# Sequential Mutation of a Nanobody Against UPF0235 Protein H0X00_16105

The target is UPF0235 protein H0X00_16105 from *Sporichthya* sp.

Target sequence: MRVAIRVRPGSTRARVGGVHAEALVVQVSERAVDGKATEAALRALAAAFGVPRREIRLVSDPTSRNKVVAVTGDPVAL

Starting nanobody (VHH), numbered sequentially along the chain: QVQLVESGGGSVQPGESLRLSCQASGRIPSFLSLAWYRQAPGKQRELVARIFKTGFGMYGDSAWGRFTISRDNTRNTVYLQMTSLNVEDTAVYYCNGQLPISGPTNGGKDYWGRGTQVTVSS

Predicted starting complex, target first:
């Protein structure tokens, strides 16, 4: 399954939820300049879907914040 | 008891578009997610798209970039906008509603519509 996400780095807390332009919003506390915001977003997404991190893969990165992610299987809740 | 009823299927040519609708009626439970599945002749039923309570959608590889799932909570309706259709999209399309696993389990945790036929042929 594929999902579009919008990463918001530098937030006060990590959070998965909300929709921006049909993308799932993923907030992380890591800043974009630290080079760690993407991995933090994928870990937060895995936790939110209740799947191991290895079930989440980055498929494309058309901008620094807009990403397409593959999730193995069919998560039924968020 | 909830009923899911699909509509909007039909016959189209390759490259054309269709919009499927699924209307929920009756005693509508709080679905975790709503989905579109499809089954082509001789194939197993496959997940096309799923929309979560929060409004975001997920898509199978065959649907990505061509199909859009959406919902209208005021009408209790979920939609599948299909564009750039090809002959491999020919199938019966089914609406599905998923209930919580941790909630009361009554057997059968999913609700299914009867399906709507989509036929793509030149």

Every binding outcome below is a prediction drawn from how favorable the modeled interface appeared; the structures are likewise computed, and nothing was measured.

## Q98I

The Q98I mutant is predicted to bind more tightly than the starting design, and it became the current lead. Position 98 lies in CDR3. Both the old glutamine and the new isoleucine contacted the target's Val76, while the binder's Leu32 gained a contact with target Ala77. Isoleucine's nonpolar side chain probably suits a valine better than glutamine's polar amide does.

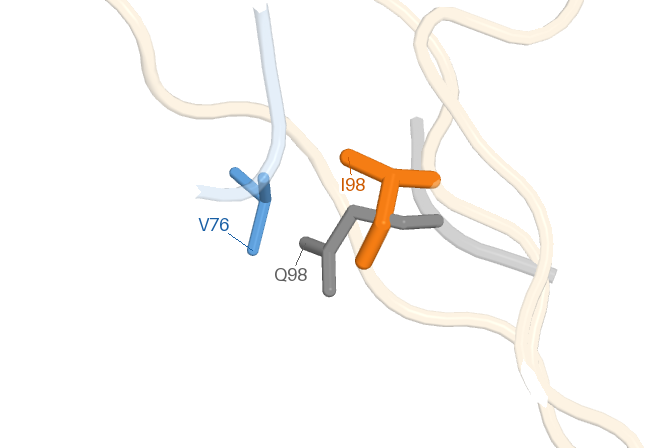
Q98I beside target Val76, with the old side chain in gray, the new one in orange and the target residue in blue. Here and below, any dashes link polar atoms that lie close in one sampled model; some don't hold up in repeat predictions, and the text doesn't count them.

## F52L, F56H and Y59D

This CDR2 triple mutant is expected to be a far weaker binder, and the lead stayed in place. In the lead, Phe52 packed against target Phe49, Pro75, Val76 and Ala77; Phe56 met Val3, Leu24, Phe49 and Leu78; and Tyr59 formed a backbone-to-backbone hydrogen bond with Arg2. The mutant's placement was too uncertain to assign new contacts. Polar histidine may have been a poor substitute for Phe56 among hydrophobic target residues, but the mutations were not separated.

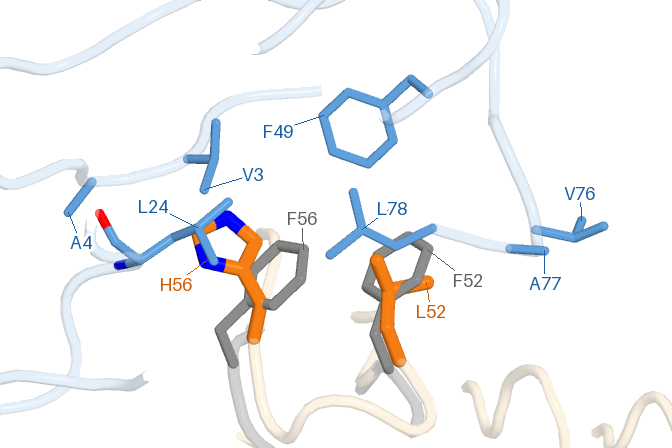
F52L and F56H laid onto the earlier design's pose, near target Val3, Leu24, Phe49, Val76, Ala77 and Leu78.

## L32F and I98Q

Predicted binding is reduced in this mutant, which did not replace the lead. In CDR1, Phe32 kept the contact with target Ala77 and added Val76, but Gln98 in CDR3 no longer held Val76 steadily. Elsewhere, the binder lost Ser33's hydrogen bond to the backbone of Val76, Arg50's contact with Val76 and Phe52's contact with Phe49. The return of a polar side chain at position 98 may have contributed, in keeping with the Q98I result.

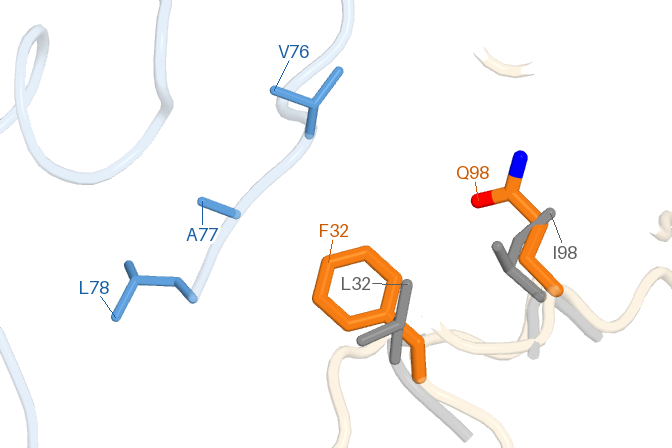
L32F and I98Q near target Val76, Ala77 and Leu78.

## F56V and M58E

The double mutant is predicted to bind much more weakly, so the lead was kept. Both positions are in CDR2. Phe56 had packed against target Val3, Leu24, Phe49 and Leu78, and Met58 against Met1, Val3, Phe49, Val71 and Pro75. No dependable arrangement emerged for the mutant. Glutamate at position 58 would put a negative charge among largely hydrophobic target side chains, a plausible reason for the loss.

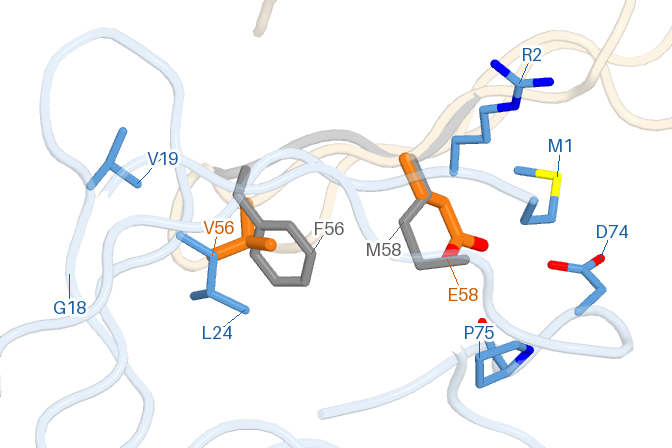
M58E and F56V laid onto the earlier design's pose, near target Met1, Val19, Leu24, Asp74 and Pro75.

## R50D

This single mutation is expected to reduce affinity greatly, and the lead was unchanged. Arg50, in CDR2, had formed a salt bridge with the target's Asp74 and packed against Val76. The model of the mutant was not reliable enough to show what replaced them. Because aspartate reverses the charge, repulsion from the acidic Asp74 is a likely cause, and here no other mutation clouds the comparison.

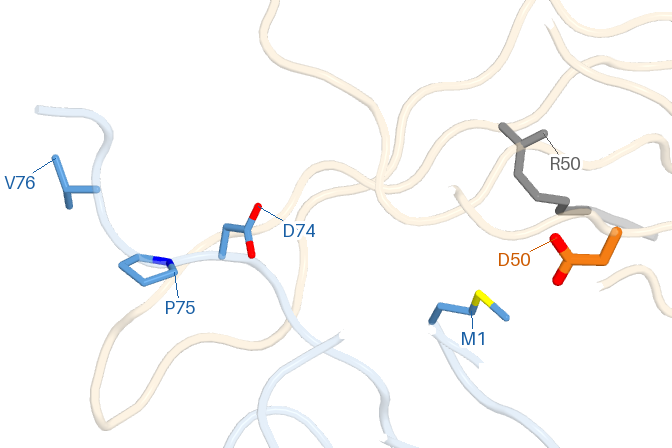
R50D near target Met1, Asp74, Pro75 and Val76.

## L32M, R50A and F52W

Weaker binding is predicted for this mutant, and the lead was retained. Met32 lost the steady contact with target Ala77, Ala50 made only marginal contact with Met1, and Trp52 packed against Leu78 instead of Phe49, Pro75, Val76 and Ala77. Also gone were Ser33's hydrogen bond to the Val76 backbone, Tyr37's hydrogen bond to Asp74 and Leu47's contact with Asp74. Alanine cannot supply the charge that Arg50 offered Asp74, which may explain part of the decline.

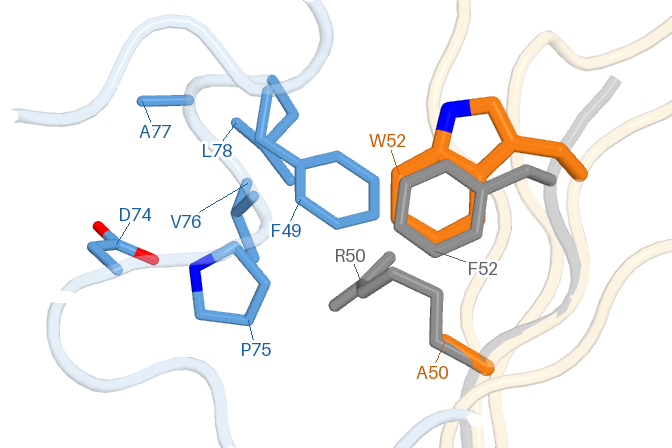
F52W and R50A near target Phe49, Asp74, Pro75, Val76, Ala77 and Leu78.

## F56V and M58V

This CDR2 double mutant is predicted to bind more tightly and became the current lead. Val56 kept only the contact with target Leu24, and Val58 kept Met1 and Val3, while Phe52 gained Leu78. The shorter list of contacts does not readily explain the gain, though both replacements remained hydrophobic. Since F56V was tolerated here, M58E becomes the likelier source of the earlier loss in the F56V and M58E mutant.

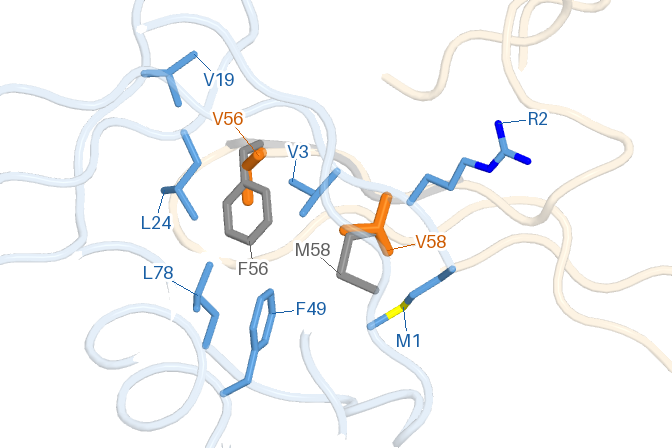
M58V and F56V near target Met1, Val3, Val19, Leu24, Phe49 and Leu78.

## F52Y, V56G and I98A

Predicted binding is greatly reduced by this combination, which was not carried forward. Phe52 had packed against target Phe49, Pro75, Val76, Ala77 and Leu78, Val56 against Leu24, and Ile98 against Val76. The mutant's interface could not be modeled with confidence. Glycine and alanine offer much less hydrophobic surface than valine and isoleucine, so positions 56 and 98 are reasonable suspects, but the share of each mutation is unknown.

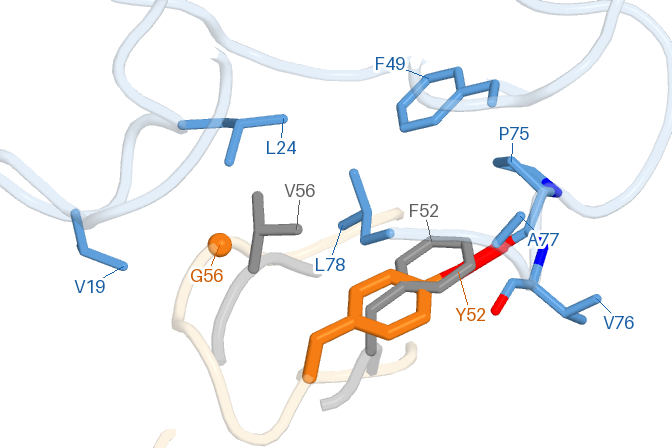
F52Y and V56G near target Val19, Leu24, Phe49, Pro75, Val76, Ala77 and Leu78.

## R50N, F52M and Y59F

The mutant is expected to be a much weaker binder, leaving the lead as it was. In that lead, Arg50 packed against target Val76, Phe52 spanned Phe49, Pro75, Val76, Ala77 and Leu78, and Tyr59 held Arg2 through a backbone-to-backbone hydrogen bond. What became of these contacts is unclear, because the predicted pose was unreliable. Methionine lacks the aromatic ring of Phe52, one possible factor among the combined changes.

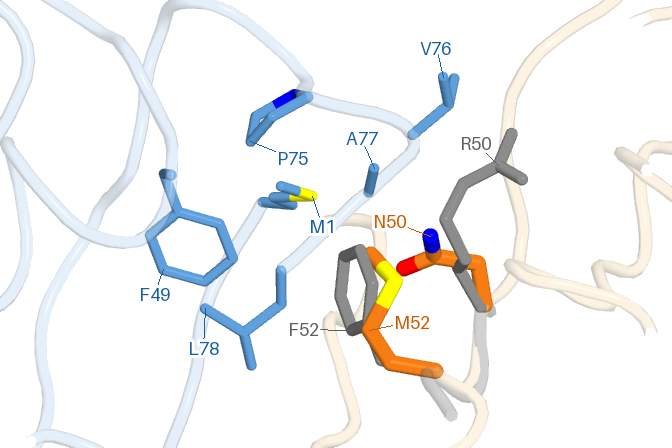
F52M and R50N laid onto the earlier design's pose, near target Met1, Phe49, Pro75, Val76, Ala77 and Leu78.

## F52Y and T54N

These CDR2 mutations are together expected to enhance affinity, and the mutant became the current lead. Tyr52 preserved all of Phe52's contacts with target Phe49, Pro75, Val76, Ala77 and Leu78, and its side chain added a hydrogen bond to the backbone of Pro75. Position 54 stayed peripheral: threonine grazed Val19 and Leu78, whereas asparagine also brushed Gly17, Gly18 and Leu24. Tyrosine's combination of aromatic ring and polar hydroxyl may underlie the gain, though T54N was not tested apart.

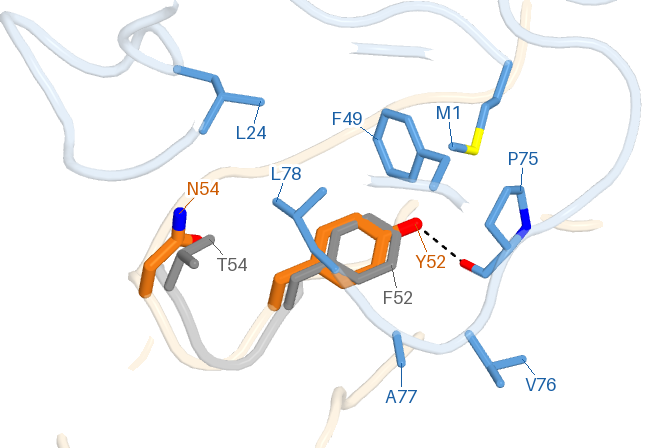
F52Y and T54N near target Leu24, Phe49, Pro75, Val76, Ala77 and Leu78.

## P29S, V56L and D110A

The triple mutant is predicted to bind more tightly, and it took over as the current lead. Leu56, in CDR2, maintained Val56's contact with target Leu24. Positions 29 in CDR1 and 110 in CDR3 had no steady target contact before or after mutation. Leucine's larger hydrophobic side chain may have helped against Leu24, but the contacts cannot show how the benefit was divided.

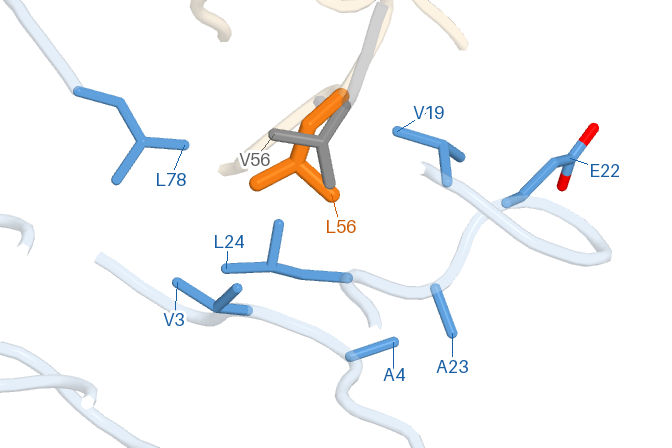
V56L near target Val3, Val19, Ala23, Leu24 and Leu78.

## R50Y, L56M and Y59D

Much weaker binding is predicted for this mutant, and the lead was kept. Arg50 had paired with target Asp74 in a salt bridge and packed against Val76, Leu56 had contacted Leu24, and Tyr59 had made its backbone hydrogen bond with the backbone of Arg2. The modeling gave no trustworthy replacement interface. Tyrosine lacks arginine's positive charge, so a lost pairing with Asp74 is a plausible contributor.

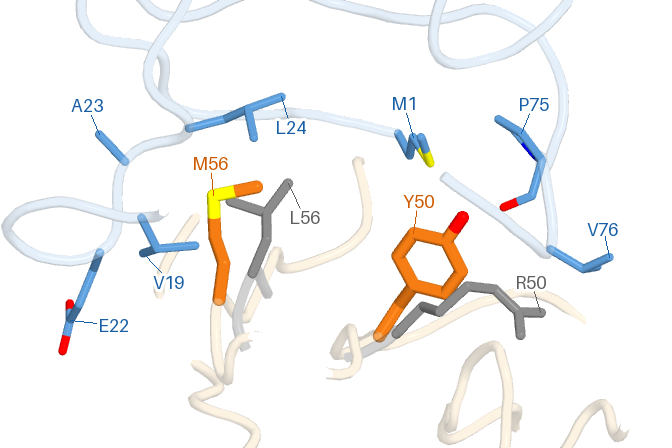
R50Y and L56M laid onto the earlier design's pose, near target Met1, Val19, Leu24, Pro75 and Val76.

## L32M, V58Y and Y59Q

This combination is expected to reduce affinity greatly and did not advance. The lead had Leu32 against target Ala77, Val58 against Met1 and Val3, and Tyr59 joined backbone to backbone with Arg2. None of these could be traced confidently in the mutant. Tyrosine is bulkier and more polar than valine, which may fit poorly beside Met1 and Val3, but the other two mutations could also matter.

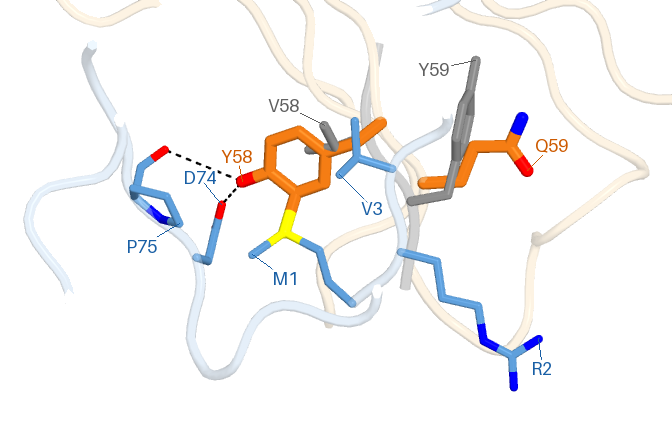
V58Y and Y59Q near target Met1, Arg2, Val3, Asp74 and Pro75.

## Y52F and Y59M

The double mutant is predicted to bind far more weakly, so the lead remained. The binder adopted a different pose, in which Phe52 packed against target Val16, Leu24, Ala48 and Phe49, and Met59 made only slight contact with Met1 in place of the backbone hydrogen bond with Arg2. Phenylalanine has no hydroxyl to restore Tyr52's hydrogen bond to the Pro75 backbone. That alone is unlikely to account for the loss, since earlier leads carried Phe52.

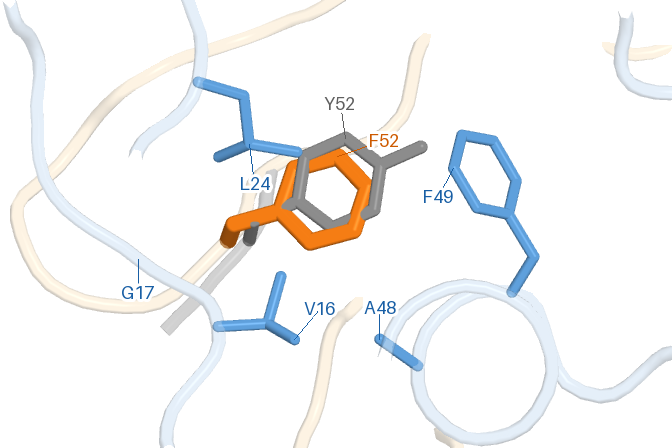
Y52F with the old binder laid onto the new pose, near target Val16, Gly17, Leu24, Ala48 and Phe49.

## L32K and S33L

Predicted binding is sharply reduced by these CDR1 mutations, and the lead was not replaced. Lys32 lost the contact with target Ala77. Leu33 packed against Val76 but gave up serine's hydrogen bond to that residue's backbone. Asn54 gained Val19, while Arg50 lost Val76 and Tyr52 lost Phe49 and Pro75. Charged lysine is probably ill suited to a site beside alanine, and leucine cannot replace serine's side-chain hydrogen bond.

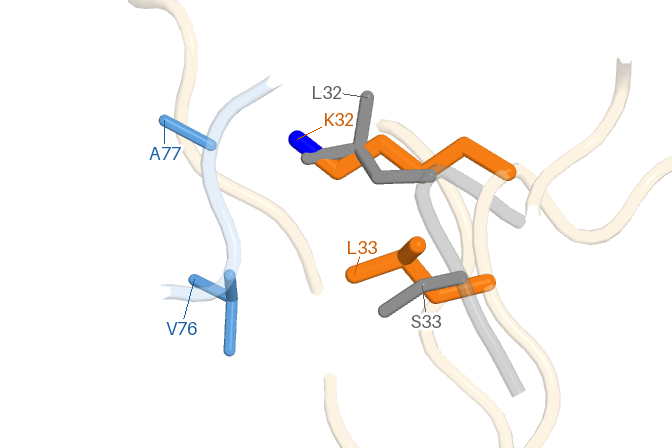
S33L and L32K near target Val76 and Ala77.

## Y52V and L56E

This CDR2 mutant is expected to be a far weaker binder, and the lead stood. Tyr52 had packed against target Phe49, Pro75, Val76, Ala77 and Leu78 while hydrogen bonding to the Pro75 backbone; Leu56 had packed against Leu24. The new side chains could not be placed with confidence. Glutamate's negative charge is a likely mismatch for Leu24, and valine lacks both the ring and the hydroxyl of Tyr52.

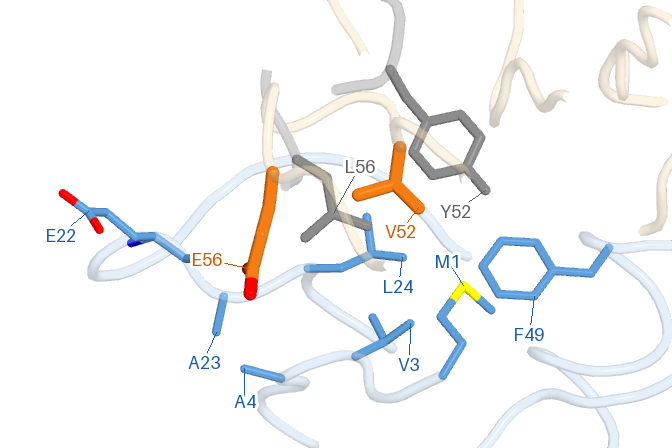
Y52V and L56E near target Met1, Val3, Ala23, Leu24 and Phe49.

## Y59W

This single CDR2 mutation is predicted to weaken binding, and it was not adopted. Trp59 retained the backbone-to-backbone hydrogen bond with target Arg2 that Tyr59 had formed. The recorded contacts therefore do not explain the loss.

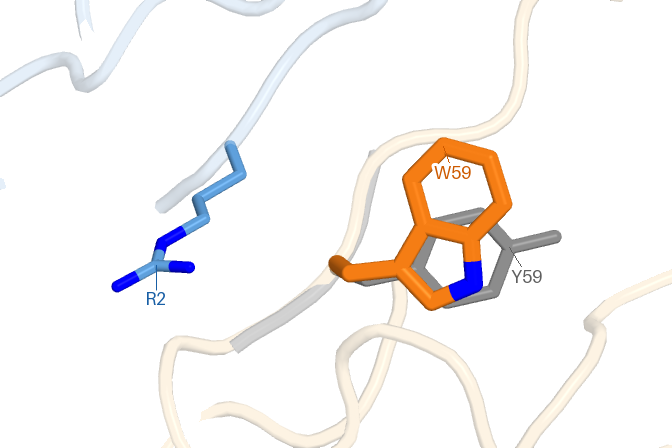
Y59W near target Arg2.

## G55R and Y59Q

The mutant is predicted to bind much more weakly, and the lead was retained. Gly55, in CDR2, had made only a glancing contact with target Val19, and Tyr59 had its backbone link to Arg2. Neither could be followed in the uncertain mutant model. Arginine is much larger than glycine and charged, a possible problem beside Val19, but Y59Q was changed at the same time.

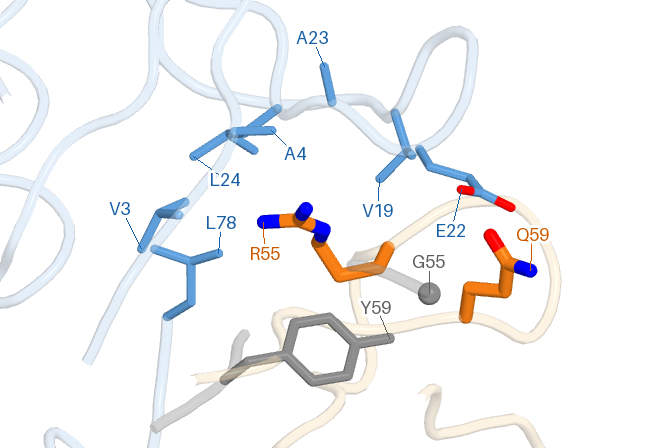
Y59Q and G55R laid onto the earlier design's pose, near target Val3, Val19, Leu24 and Leu78.

## L32F, G55L and Y59F

A large loss of affinity is expected for this mutant, which left the lead unchanged. Leu32 had packed against target Ala77, Gly55 had lightly touched Val19, and Tyr59 had bonded through its backbone to that of Arg2. The mutant yielded no dependable contacts for comparison. Added bulk at positions 32 and 55 may have been poorly accommodated, but the result cannot be assigned to any one mutation.

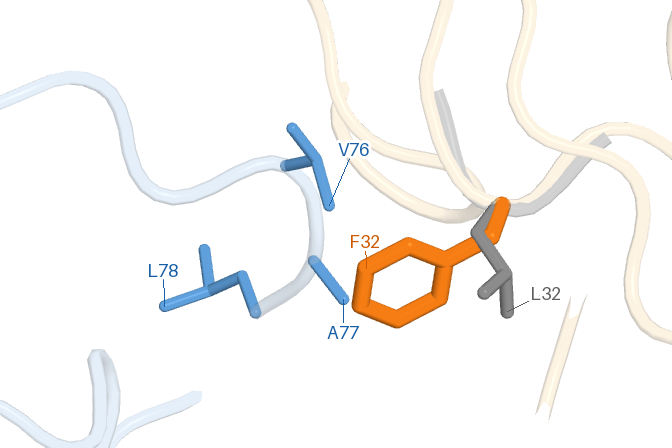
L32F laid onto the earlier design's pose, near target Val76, Ala77 and Leu78.

## The final design

The best design overall was the P29S, V56L and D110A mutant, which also carried Q98I, M58V, F52Y and T54N from earlier leads. It is predicted to bind far more tightly than the starting nanobody.

Final sequence: QVQLVESGGGSVQPGESLRLSCQASGRISSFLSLAWYRQAPGKQRELVARIYKNGLGVYGDSAWGRFTISRDNTRNTVYLQMTSLNVEDTAVYYCNGILPISGPTNGGKAYWGRGTQVTVSS

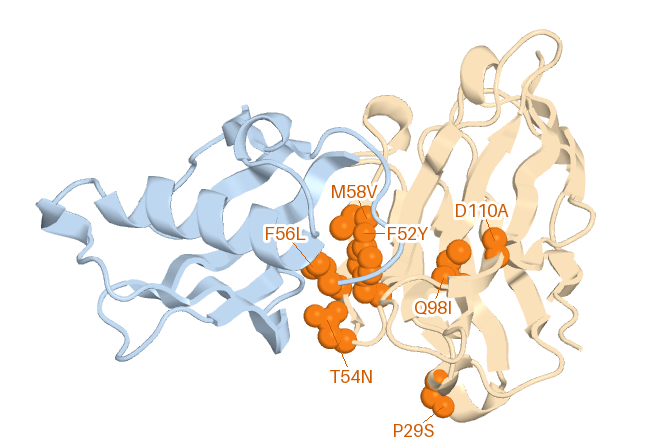
The whole final complex, with the target in pale blue, the binder in pale orange and the side chains that differ from the start shown as orange spheres.

## What this target wants from a binder

The predictions favor a largely hydrophobic CDR2 surface anchored by a few polar contacts. At position 50, arginine is preferred for its salt bridge with target Asp74; R50D alone brought a large predicted loss, and the alanine, asparagine and tyrosine replacements all occurred in weaker mutants. Position 52 favors an aromatic side chain, with tyrosine in the final design able to reach the Pro75 backbone as well as the hydrophobic residues around it. Phenylalanine also served in earlier leads, but tryptophan appeared only in a weaker combination.

Positions 56 and 58 favor hydrophobic side chains, with leucine and valine in the final design facing target Leu24 and Met1 with Val3, respectively. Glutamate is best avoided at both, although it was never tested alone. At position 98, isoleucine is favored over glutamine beside Val76, a preference supported by a single mutation.

Tyr59 is best left alone: tryptophan weakened predicted binding by itself, and every other replacement there belonged to a much weaker mutant. The backbone hydrogen bond does not explain this preference. In CDR1, the predictions favor keeping Leu32 beside Ala77 and Ser33 for its hydrogen bond to the Val76 backbone, while Gly55 in CDR2 is better not enlarged; the evidence for all three comes from combined mutations. The separate effects of P29S, T54N and D110A remain unresolved.

Framework contacts deserve preservation too, though none was tested by mutation: Asp61 forms a salt bridge with target Arg2, Tyr37 and Leu47 contact Asp74, and Trp64 packs against Arg2 and Val68.